Edits to a minibinder against a bacterial STAS domain-containing protein

The target is a STAS domain-containing protein from bacteria.

Target sequence: MNAAQKVILKKIGEKQDIIKIQFSSAPLKNQQHRYLAAALSKCFNNSYFRIILDLTHIDEPSYPFIATIIEASAKVRSRDGDIKIVNASDIAKQIIASFNSYSYLNISNRDEN

Starting binder sequence: NEEEKKKMKKQGKIVIEILKDLVKKIKKLKKKNKSEEDEEELELLQKLMRIFKGRLDILENELEKKGYMSKKEMKEFKKKAKKVKKEIEKV

A model of the two together, with the target as the first chain:
Amino acid sequence: MNAAQKVILKKIGEKQDIIKIQFSSAPLKNQQHRYLAAALSKCFNNSYFRIILDLTHIDEPSYPFIATIIEASAKVRSRDGDIKIVNASDIAKQIIASFNSYSYLNISNRDEN
Amino acid sequence: NEEEKKKMKKQGKIVIEILKDLVKKIKKLKKKNKSEEDEEELELLQKLMRIFKGRLDILENELEKKGYMSKKEMKEFKKKAKKVKKEIEKV
Repeated sequence: MNAAQKVILKKIGEKQDIIKIQFSSAPLKNQQHRYLAAALSKCFNNSYFRIILDLTHIDEPSYPFIATIIEASAKVRSRDGDIKIVNASDIAKQIIASFNSYSYLNISNRDEN
Repeated sequence: NEEEKKKMKKQGKIVIEILKDLVKKIKKLKKKNKSEEDEEELELLQKLMRIFKGRLDILENELEKKGYMSKKEMKEFKKKAKKVKKEIEKV
């Protein structure tokens, strides 16, 4: 299972210009931000700034993970993109909502497969 | 407008609790011999603390300006905010 602890990047959307970032399994809490940062770097290096971040396997995001999301949000906004968050736990939703008045983060209440 | 009032008051409580937790984690990291990974974590936590401290200042002002808290509630909130801001200065 540790070898399957991958971040999956999928092109989606009509123009294939959206990247959905998924965690195939729950990462170690102290590694969450490193996996996310690597995935984001790959997106940005390939000029993808419209991102769906799927938090299905991120039950309790670490503070470094949250900081990484906020930094990424600023980056994508500067490039006319956005980050949409789907499948967030109630804990994750509360943390994100506490700072969302500054942000352009989109939180979906519907589950997605 | 009652939903916005409830939401903003809840956000204030959450931000204070997050800041308290961040201060604790930062103090713990500063006490240890740090790996490169620990230094990276410390930098991210300090950055997040600055963001949430800024959010607390805004919430404190907005809650008072909009009158969403009673005089008693506002006094208690300001007391808690002042306490955590003092703790932030120590780290």

All structures here are computed models, and every statement about binding is a prediction drawn from a modeled interface, not a measurement.

Versus the starting design, which is the first template (the best design so far), the I51A candidate is probably the stronger binder. I51, on the binder's second helix, rests against I70 of the target. Alanine gives up that contact and meets the target's F99 instead, while binder R55 gains packing against the target's S101. A plausible reading is that the branched isoleucine keeps this stretch of helix from settling toward F99. I51A is carried forward in the template.

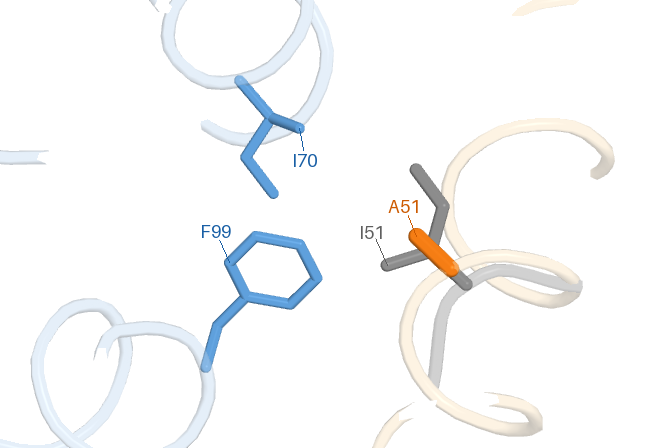
I51A beside target I70 and F99, with the old side chain in gray, the new one in orange and target residues in blue. Dashes in these pictures mark polar contacts in a single prediction; the text counts only contacts that most of the models share.

Following V15A, the binder is predicted to bind the target more weakly. V15, on the first helix, lies against the target's S98, and the shorter alanine keeps no steady contact with the target. Binder R55 picks up packing on S98, but binder I14 loses its own, and binder Q11 loses its hydrogen bond to the backbone of target A97. The valine therefore seems to help seat its neighbors as well as itself. The template keeps V15.

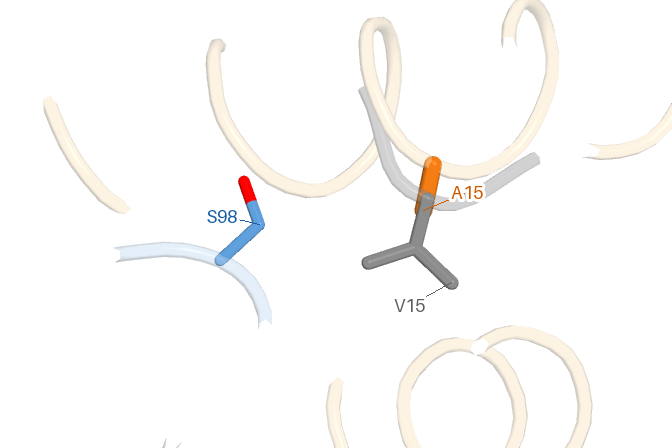
V15A beside target S98.

There is reason to expect that E37D/L44S makes binding to the target much weaker. Both positions are on the second helix, where E37 lies against the target's R34 and L44 nestles among the target's H33, P64 and A67. The candidate has no reliable modeled placement on the target, so its new contacts cannot be read. Trading a leucine for a small, polar serine would remove hydrophobic packing, and aspartate has less reach than glutamate, but the loss cannot be assigned to either edit. Neither is kept.

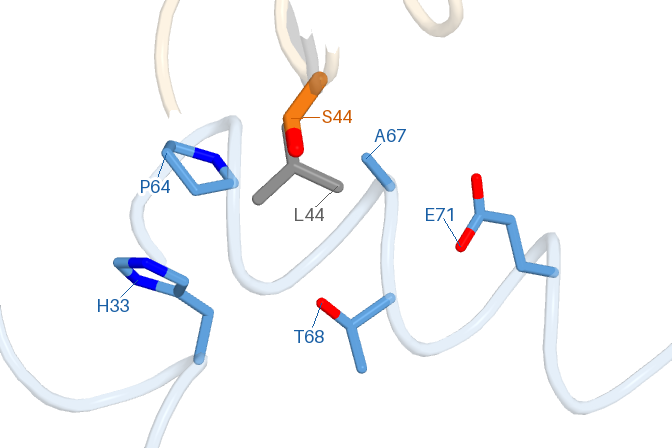
L44S, laid onto the earlier design's pose, with target H33, P64, A67, T68 and E71.

Modeling suggests that, upon E40D, the binder loses much of its affinity for the target. In the template, E40 on the second helix forms a salt bridge with the target's R34. The aspartate candidate cannot be positioned with confidence, although it retains the negative charge. Aspartate is one methylene shorter and less favorable in a helix, so it may miss the arginine or unsettle the local structure. The edit is dropped.

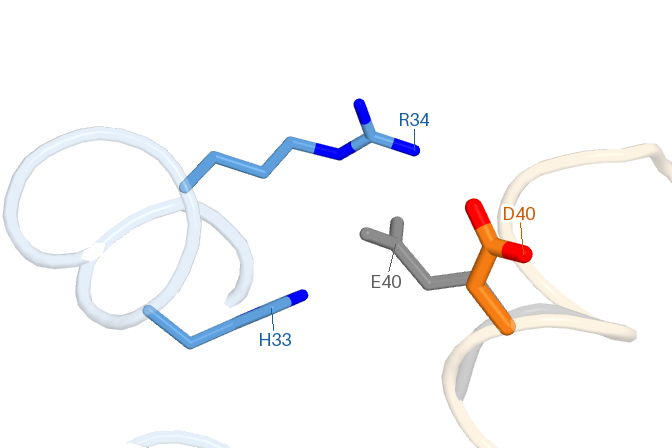
E40D, laid onto the earlier design's pose, with target H33 and R34.

The binder bearing E40A is predicted to underperform the template by a wide margin. Alanine cannot form the salt bridge to target R34, and again no dependable complex emerges. Because alanine suits helices well, poor helix formation is an unlikely explanation for both edits at this position. The simpler inference is that the site needs a negative charge with the reach of glutamate. E40 stays.

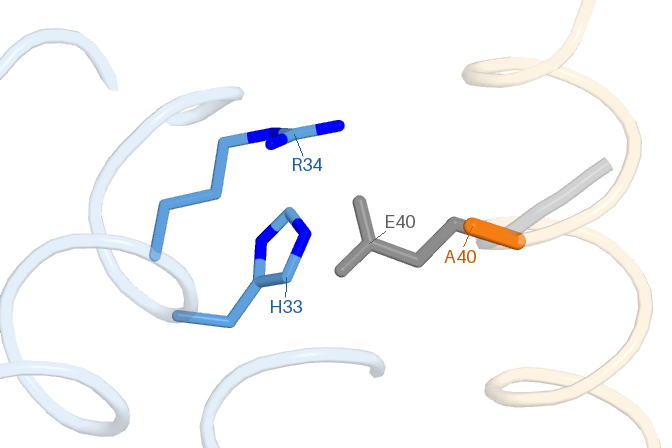
E40A, laid onto the earlier design's pose, with target H33 and R34.

With I14Y/R55H, the binder's predicted affinity for the target falls sharply. I14, on the first helix, packs against the target's Q94 and S98. R55, on the second, donates a hydrogen bond to the backbone of target S98 and lies along the target's F99 and S101. The edits bring two rings close to the same stretch of the target, and the binding mode becomes uncertain. Crowding is possible, but the share of each edit is unknown. The template is unchanged.

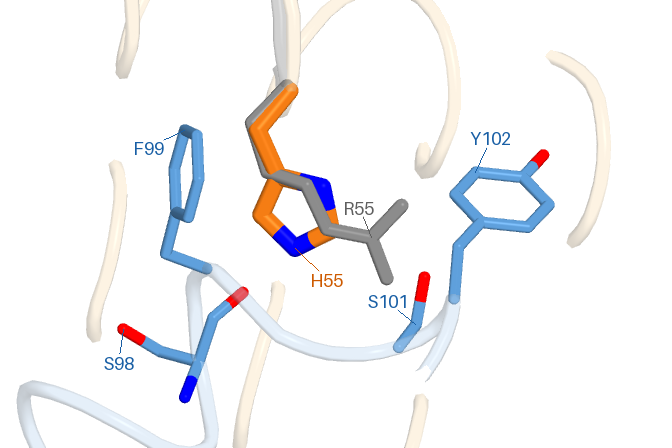
R55H, laid onto the earlier design's pose, with target S98, F99, S101 and Y102.

Versus the template, the K47Q/I58M candidate is probably a far weaker binder. K47, on the second helix, pairs with the target's E71 in a salt bridge, whereas I58, farther along that helix, has no consistent contact with the target. The model gives no trustworthy arrangement for the candidate. Neutral glutamine cannot replace the charge pairing, which makes K47Q the more obvious suspect, though an effect of the methionine is not excluded. Both edits are discarded.

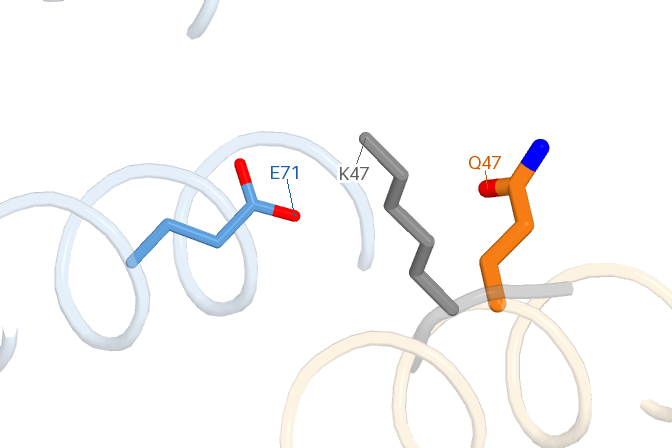
K47Q beside target E71.

Following L22F, the binder is expected to bind the target much more weakly. L22 is part of a run of first-helix residues, with I18, D21 and K25, that surround the target's Y63. Phenylalanine preserves the hydrophobic character, yet the candidate finds no convincing position on the target. The larger, rigid ring may not fit a space already shared with the tyrosine and neighboring binder side chains. L22 is retained.

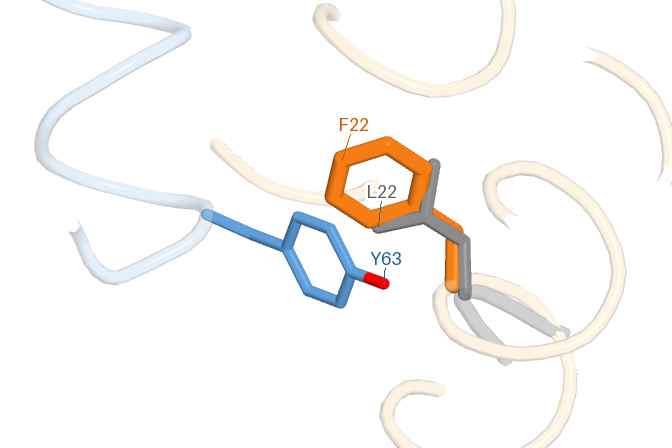
L22F, laid onto the earlier design's pose, with target Y63.

There is reason to expect that L48I weakens binding to the target greatly. L48 sits in the middle of the second helix's binding face, against the target's Y63, I66 and A67. With isoleucine, the modeled complex is no longer reliable. The two side chains have the same size, but isoleucine branches next to the backbone and leucine one carbon farther out, so this site appears to select for shape as well as hydrophobicity. The edit is not kept.

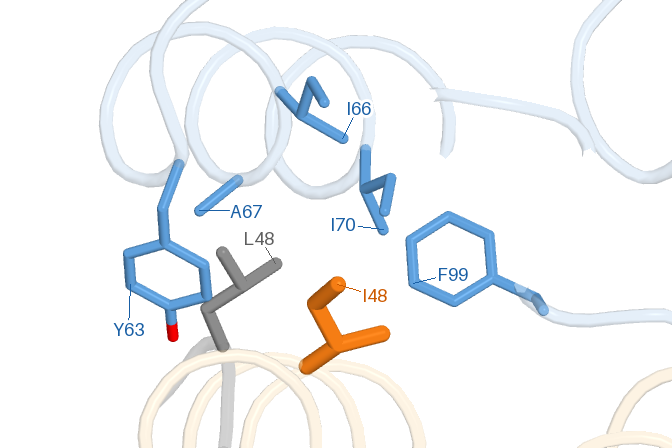
L48I with target Y63, I66, A67, I70 and F99.

Modeling suggests that, upon I14Q, the binder loses affinity for the target. The isoleucine packs on the target's Q94 and S98. Glutamine still lies against Q94 and now forms a hydrogen bond with S98 in place of packing on it. That bond apparently fails to repay the lost packing, perhaps because both polar groups could bond to water just as well. The template retains I14.

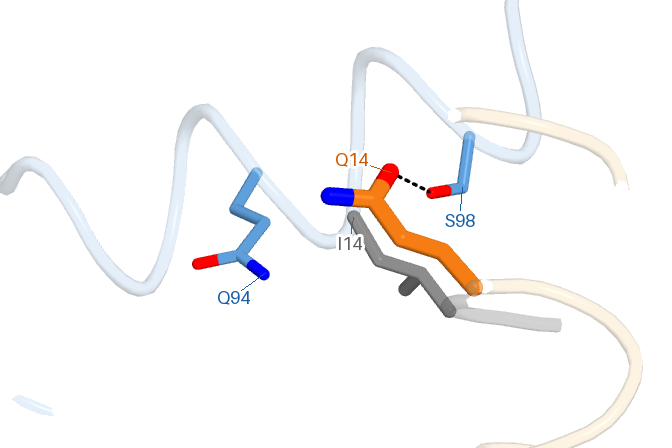
I14Q with target Q94 and S98.

The binder bearing Q11N/A51F is predicted to outperform the template. On the first helix, N11 does what Q11 did, hydrogen bonding to the backbone of target A97 and packing on target S98. On the second, A51 reaches only the target's F99, whereas F51 spans the target's I70, F99 and Y104. Binder R55 meanwhile loses its hydrogen bond to the backbone of target S98 and its packing on target S101.

The wider hydrophobic and aromatic contact of F51 is a likely source of the gain, although neither edit is tested alone. The result also suggests that the earlier benefit of I51A was not simply a matter of reducing bulk, since both alanine and phenylalanine meet target F99 and isoleucine does not. Q11N/A51F joins the template.

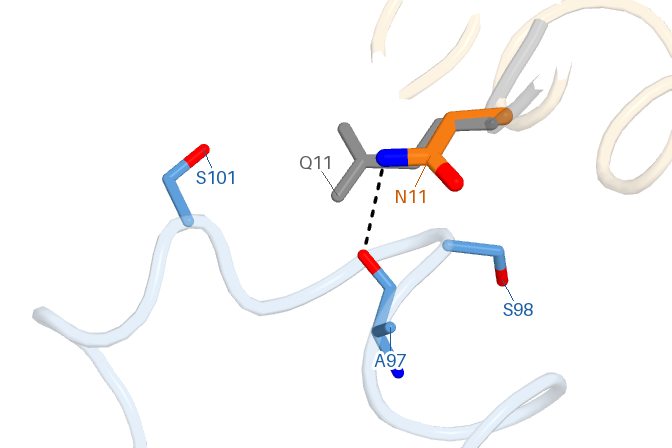
Q11N with target A97, S98 and S101.

With L22I/R55F, the binder's predicted affinity for the target drops steeply. In the current template, L22 rests on the target's Y63, and R55 retains only its packing on the target's F99. The candidate cannot be confidently placed. Isoleucine moves the branch point beside Y63, and phenylalanine adds a rigid ring one helical turn from binder F51. Either could disturb the fit, and their effects are not separated. Neither is carried forward.

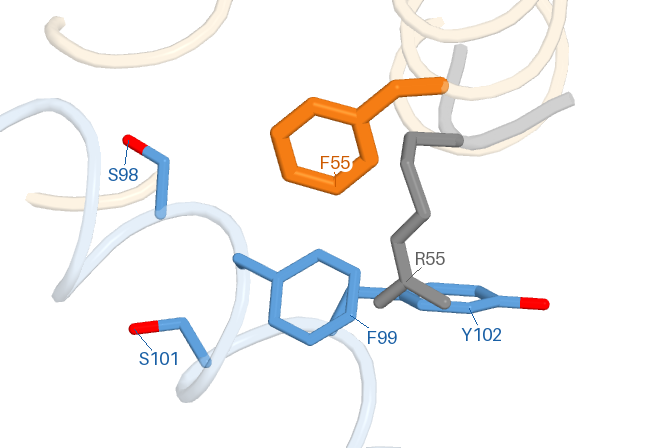
R55F with target S98, F99, S101 and Y102.

Versus the template, the I14H candidate is probably about as good a binder. Histidine packs on the target's Q94 and S98, just as isoleucine does. Elsewhere, binder R55 gains a hydrogen bond to the backbone of target S101, and binder E62 gains one to target Y102, with no clear net benefit. Taken with I14Q, this suggests that position 14 tolerates some polarity provided the packing on S98 survives. The template stays as it is.

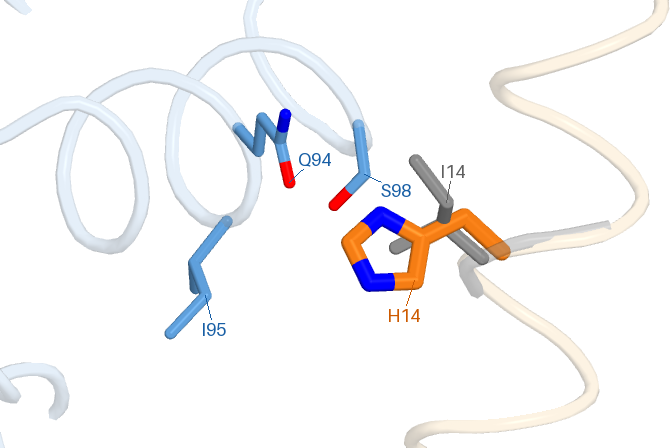
I14H with target Q94, I95 and S98.

Following V15H/L45E, the binder is predicted to bind the target far more weakly. V15 on the first helix contacts the target's S98, and L45 on the second covers the target's Y63 and P64. No credible binding mode is found for the candidate. Glutamate would put a charge against the tyrosine and proline rings, which is generally costly, and histidine may be too bulky for the valine's place. Either or both could be responsible, and both are dropped.

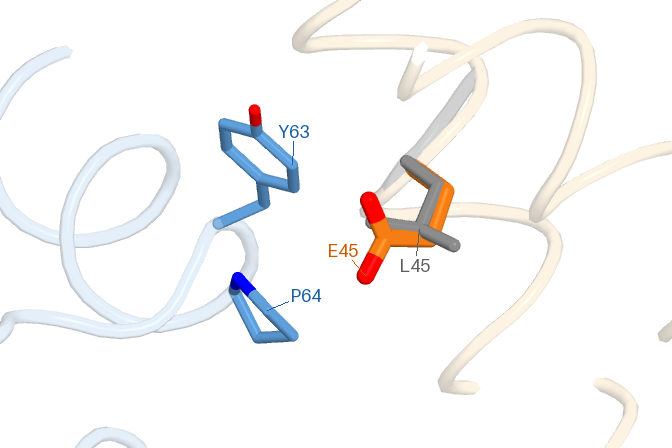
L45E, laid onto the earlier design's pose, with target Y63 and P64.

There is reason to expect that E37Y/L48I leaves binding to the target much weaker. In the template, E37 lies against the target's R34, and L48 against the target's Y63, I66 and A67. The candidate's position on the target is again poorly defined. L48I alone caused a large predicted loss in the previous template and could account for this one, so little can be concluded about tyrosine at position 37. The pair is not kept.

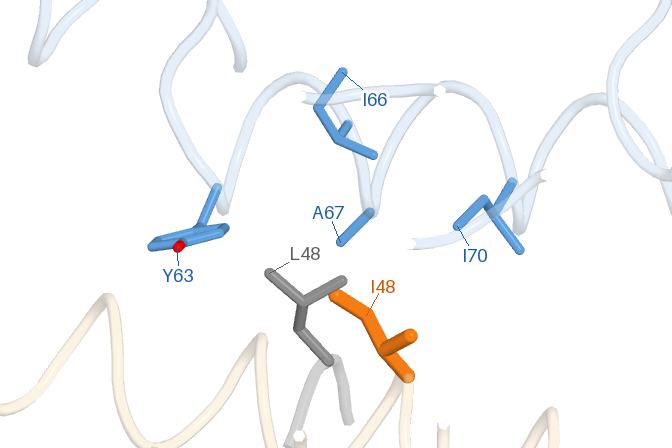
L48I with target Y63, I66, A67 and I70.

Modeling suggests that, upon L45N, the binder loses a great deal of affinity for the target. The leucine's packing on target Y63 and P64 gives way to a complex too uncertain to interpret. Asparagine is close to leucine in shape but is polar and less suited to a helix. This single edit supports the inference that position 45 needs a nonpolar side chain, in keeping with the candidate that carried L45E. L45 remains.

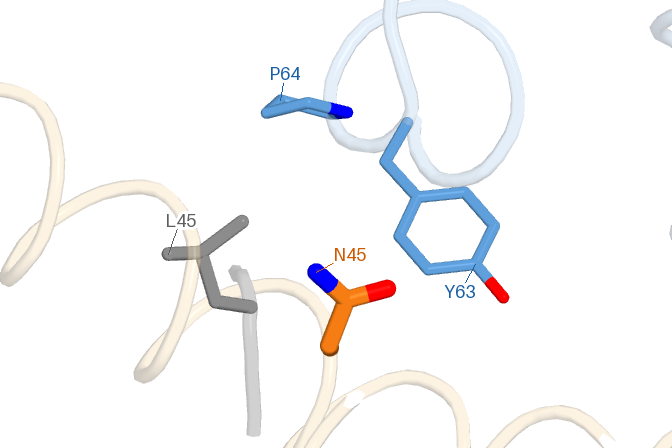
L45N with target Y63 and P64.

The binder bearing R55V is predicted to outperform the template. R55 packs only on the target's F99, whereas valine keeps that contact and adds the target's Y102. Binder I58 now also meets Y102, and binder F51 gains contact with the target's S103 and L105. Replacing a long, charged side chain with a compact, nonpolar one plausibly lets this target loop lie closer to the second helix. The histidine and phenylalanine tried here are bulkier than valine, which fits that reading, though each came with another edit. R55V is carried forward.

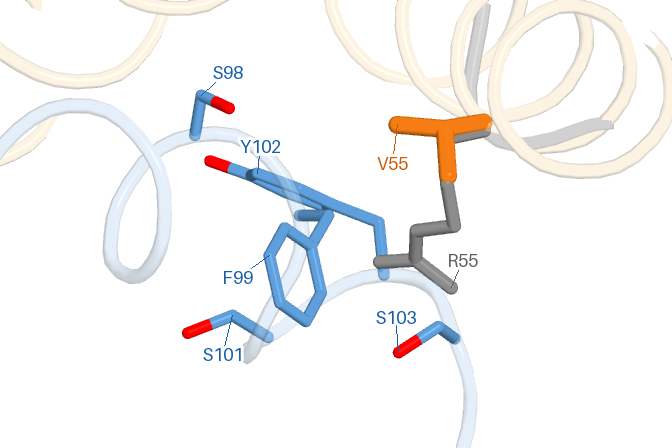
R55V with target S98, F99, S101, Y102 and S103.

The best design overall differs from the start by Q11N/I51F/R55V. It is predicted to bind far better than the starting design, and its interface is modeled with confidence.

Final binder sequence: NEEEKKKMKKNGKIVIEILKDLVKKIKKLKKKNKSEEDEEELELLQKLMRFFKGVLDILENELEKKGYMSKKEMKEFKKKAKKVKKEIEKV

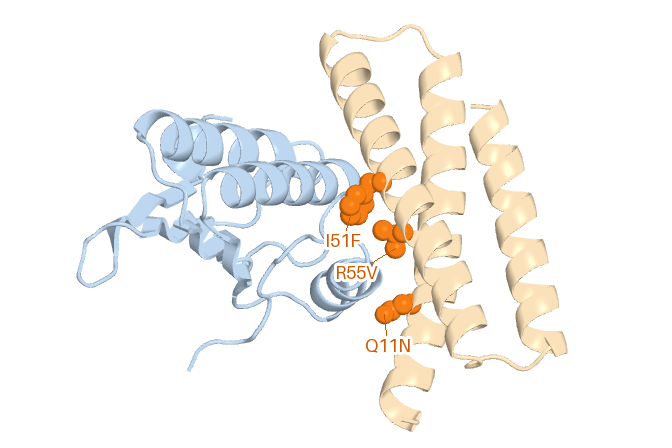
The whole final complex, with the target in pale blue, the binder in pale orange and the side chains that differ from the start as orange spheres.

The predictions favor a binder that covers the target's Y63, P64, I66 and A67 with closely fitted aliphatic side chains. Binder L22, L45 and L48 each resist the single edit tried, and binder L44 and I18 extend the same patch, while binder D21 hydrogen bonds to target Y63. Beside this core, the models favor glutamate at binder position 40 to reach target R34. Lysine at binder position 47 pairs with target E71, although its importance is not tested alone.

Toward the target's F99 and the loop that follows, the predictions favor phenylalanine at binder position 51 and a compact, nonpolar valine at position 55. In the final model, target Y102 is surrounded by binder M8, N11, V55, I58 and L59, with N11 supplying a hydrogen bond. Against target S98, the models prefer valine to alanine at binder position 15, and a side chain that maintains packing at position 14, either isoleucine or histidine. They argue against polar residues at binder position 45, a large ring at 22, branching next to the backbone at 48, shortening or neutralizing E40, and trading packing for a hydrogen bond at 14.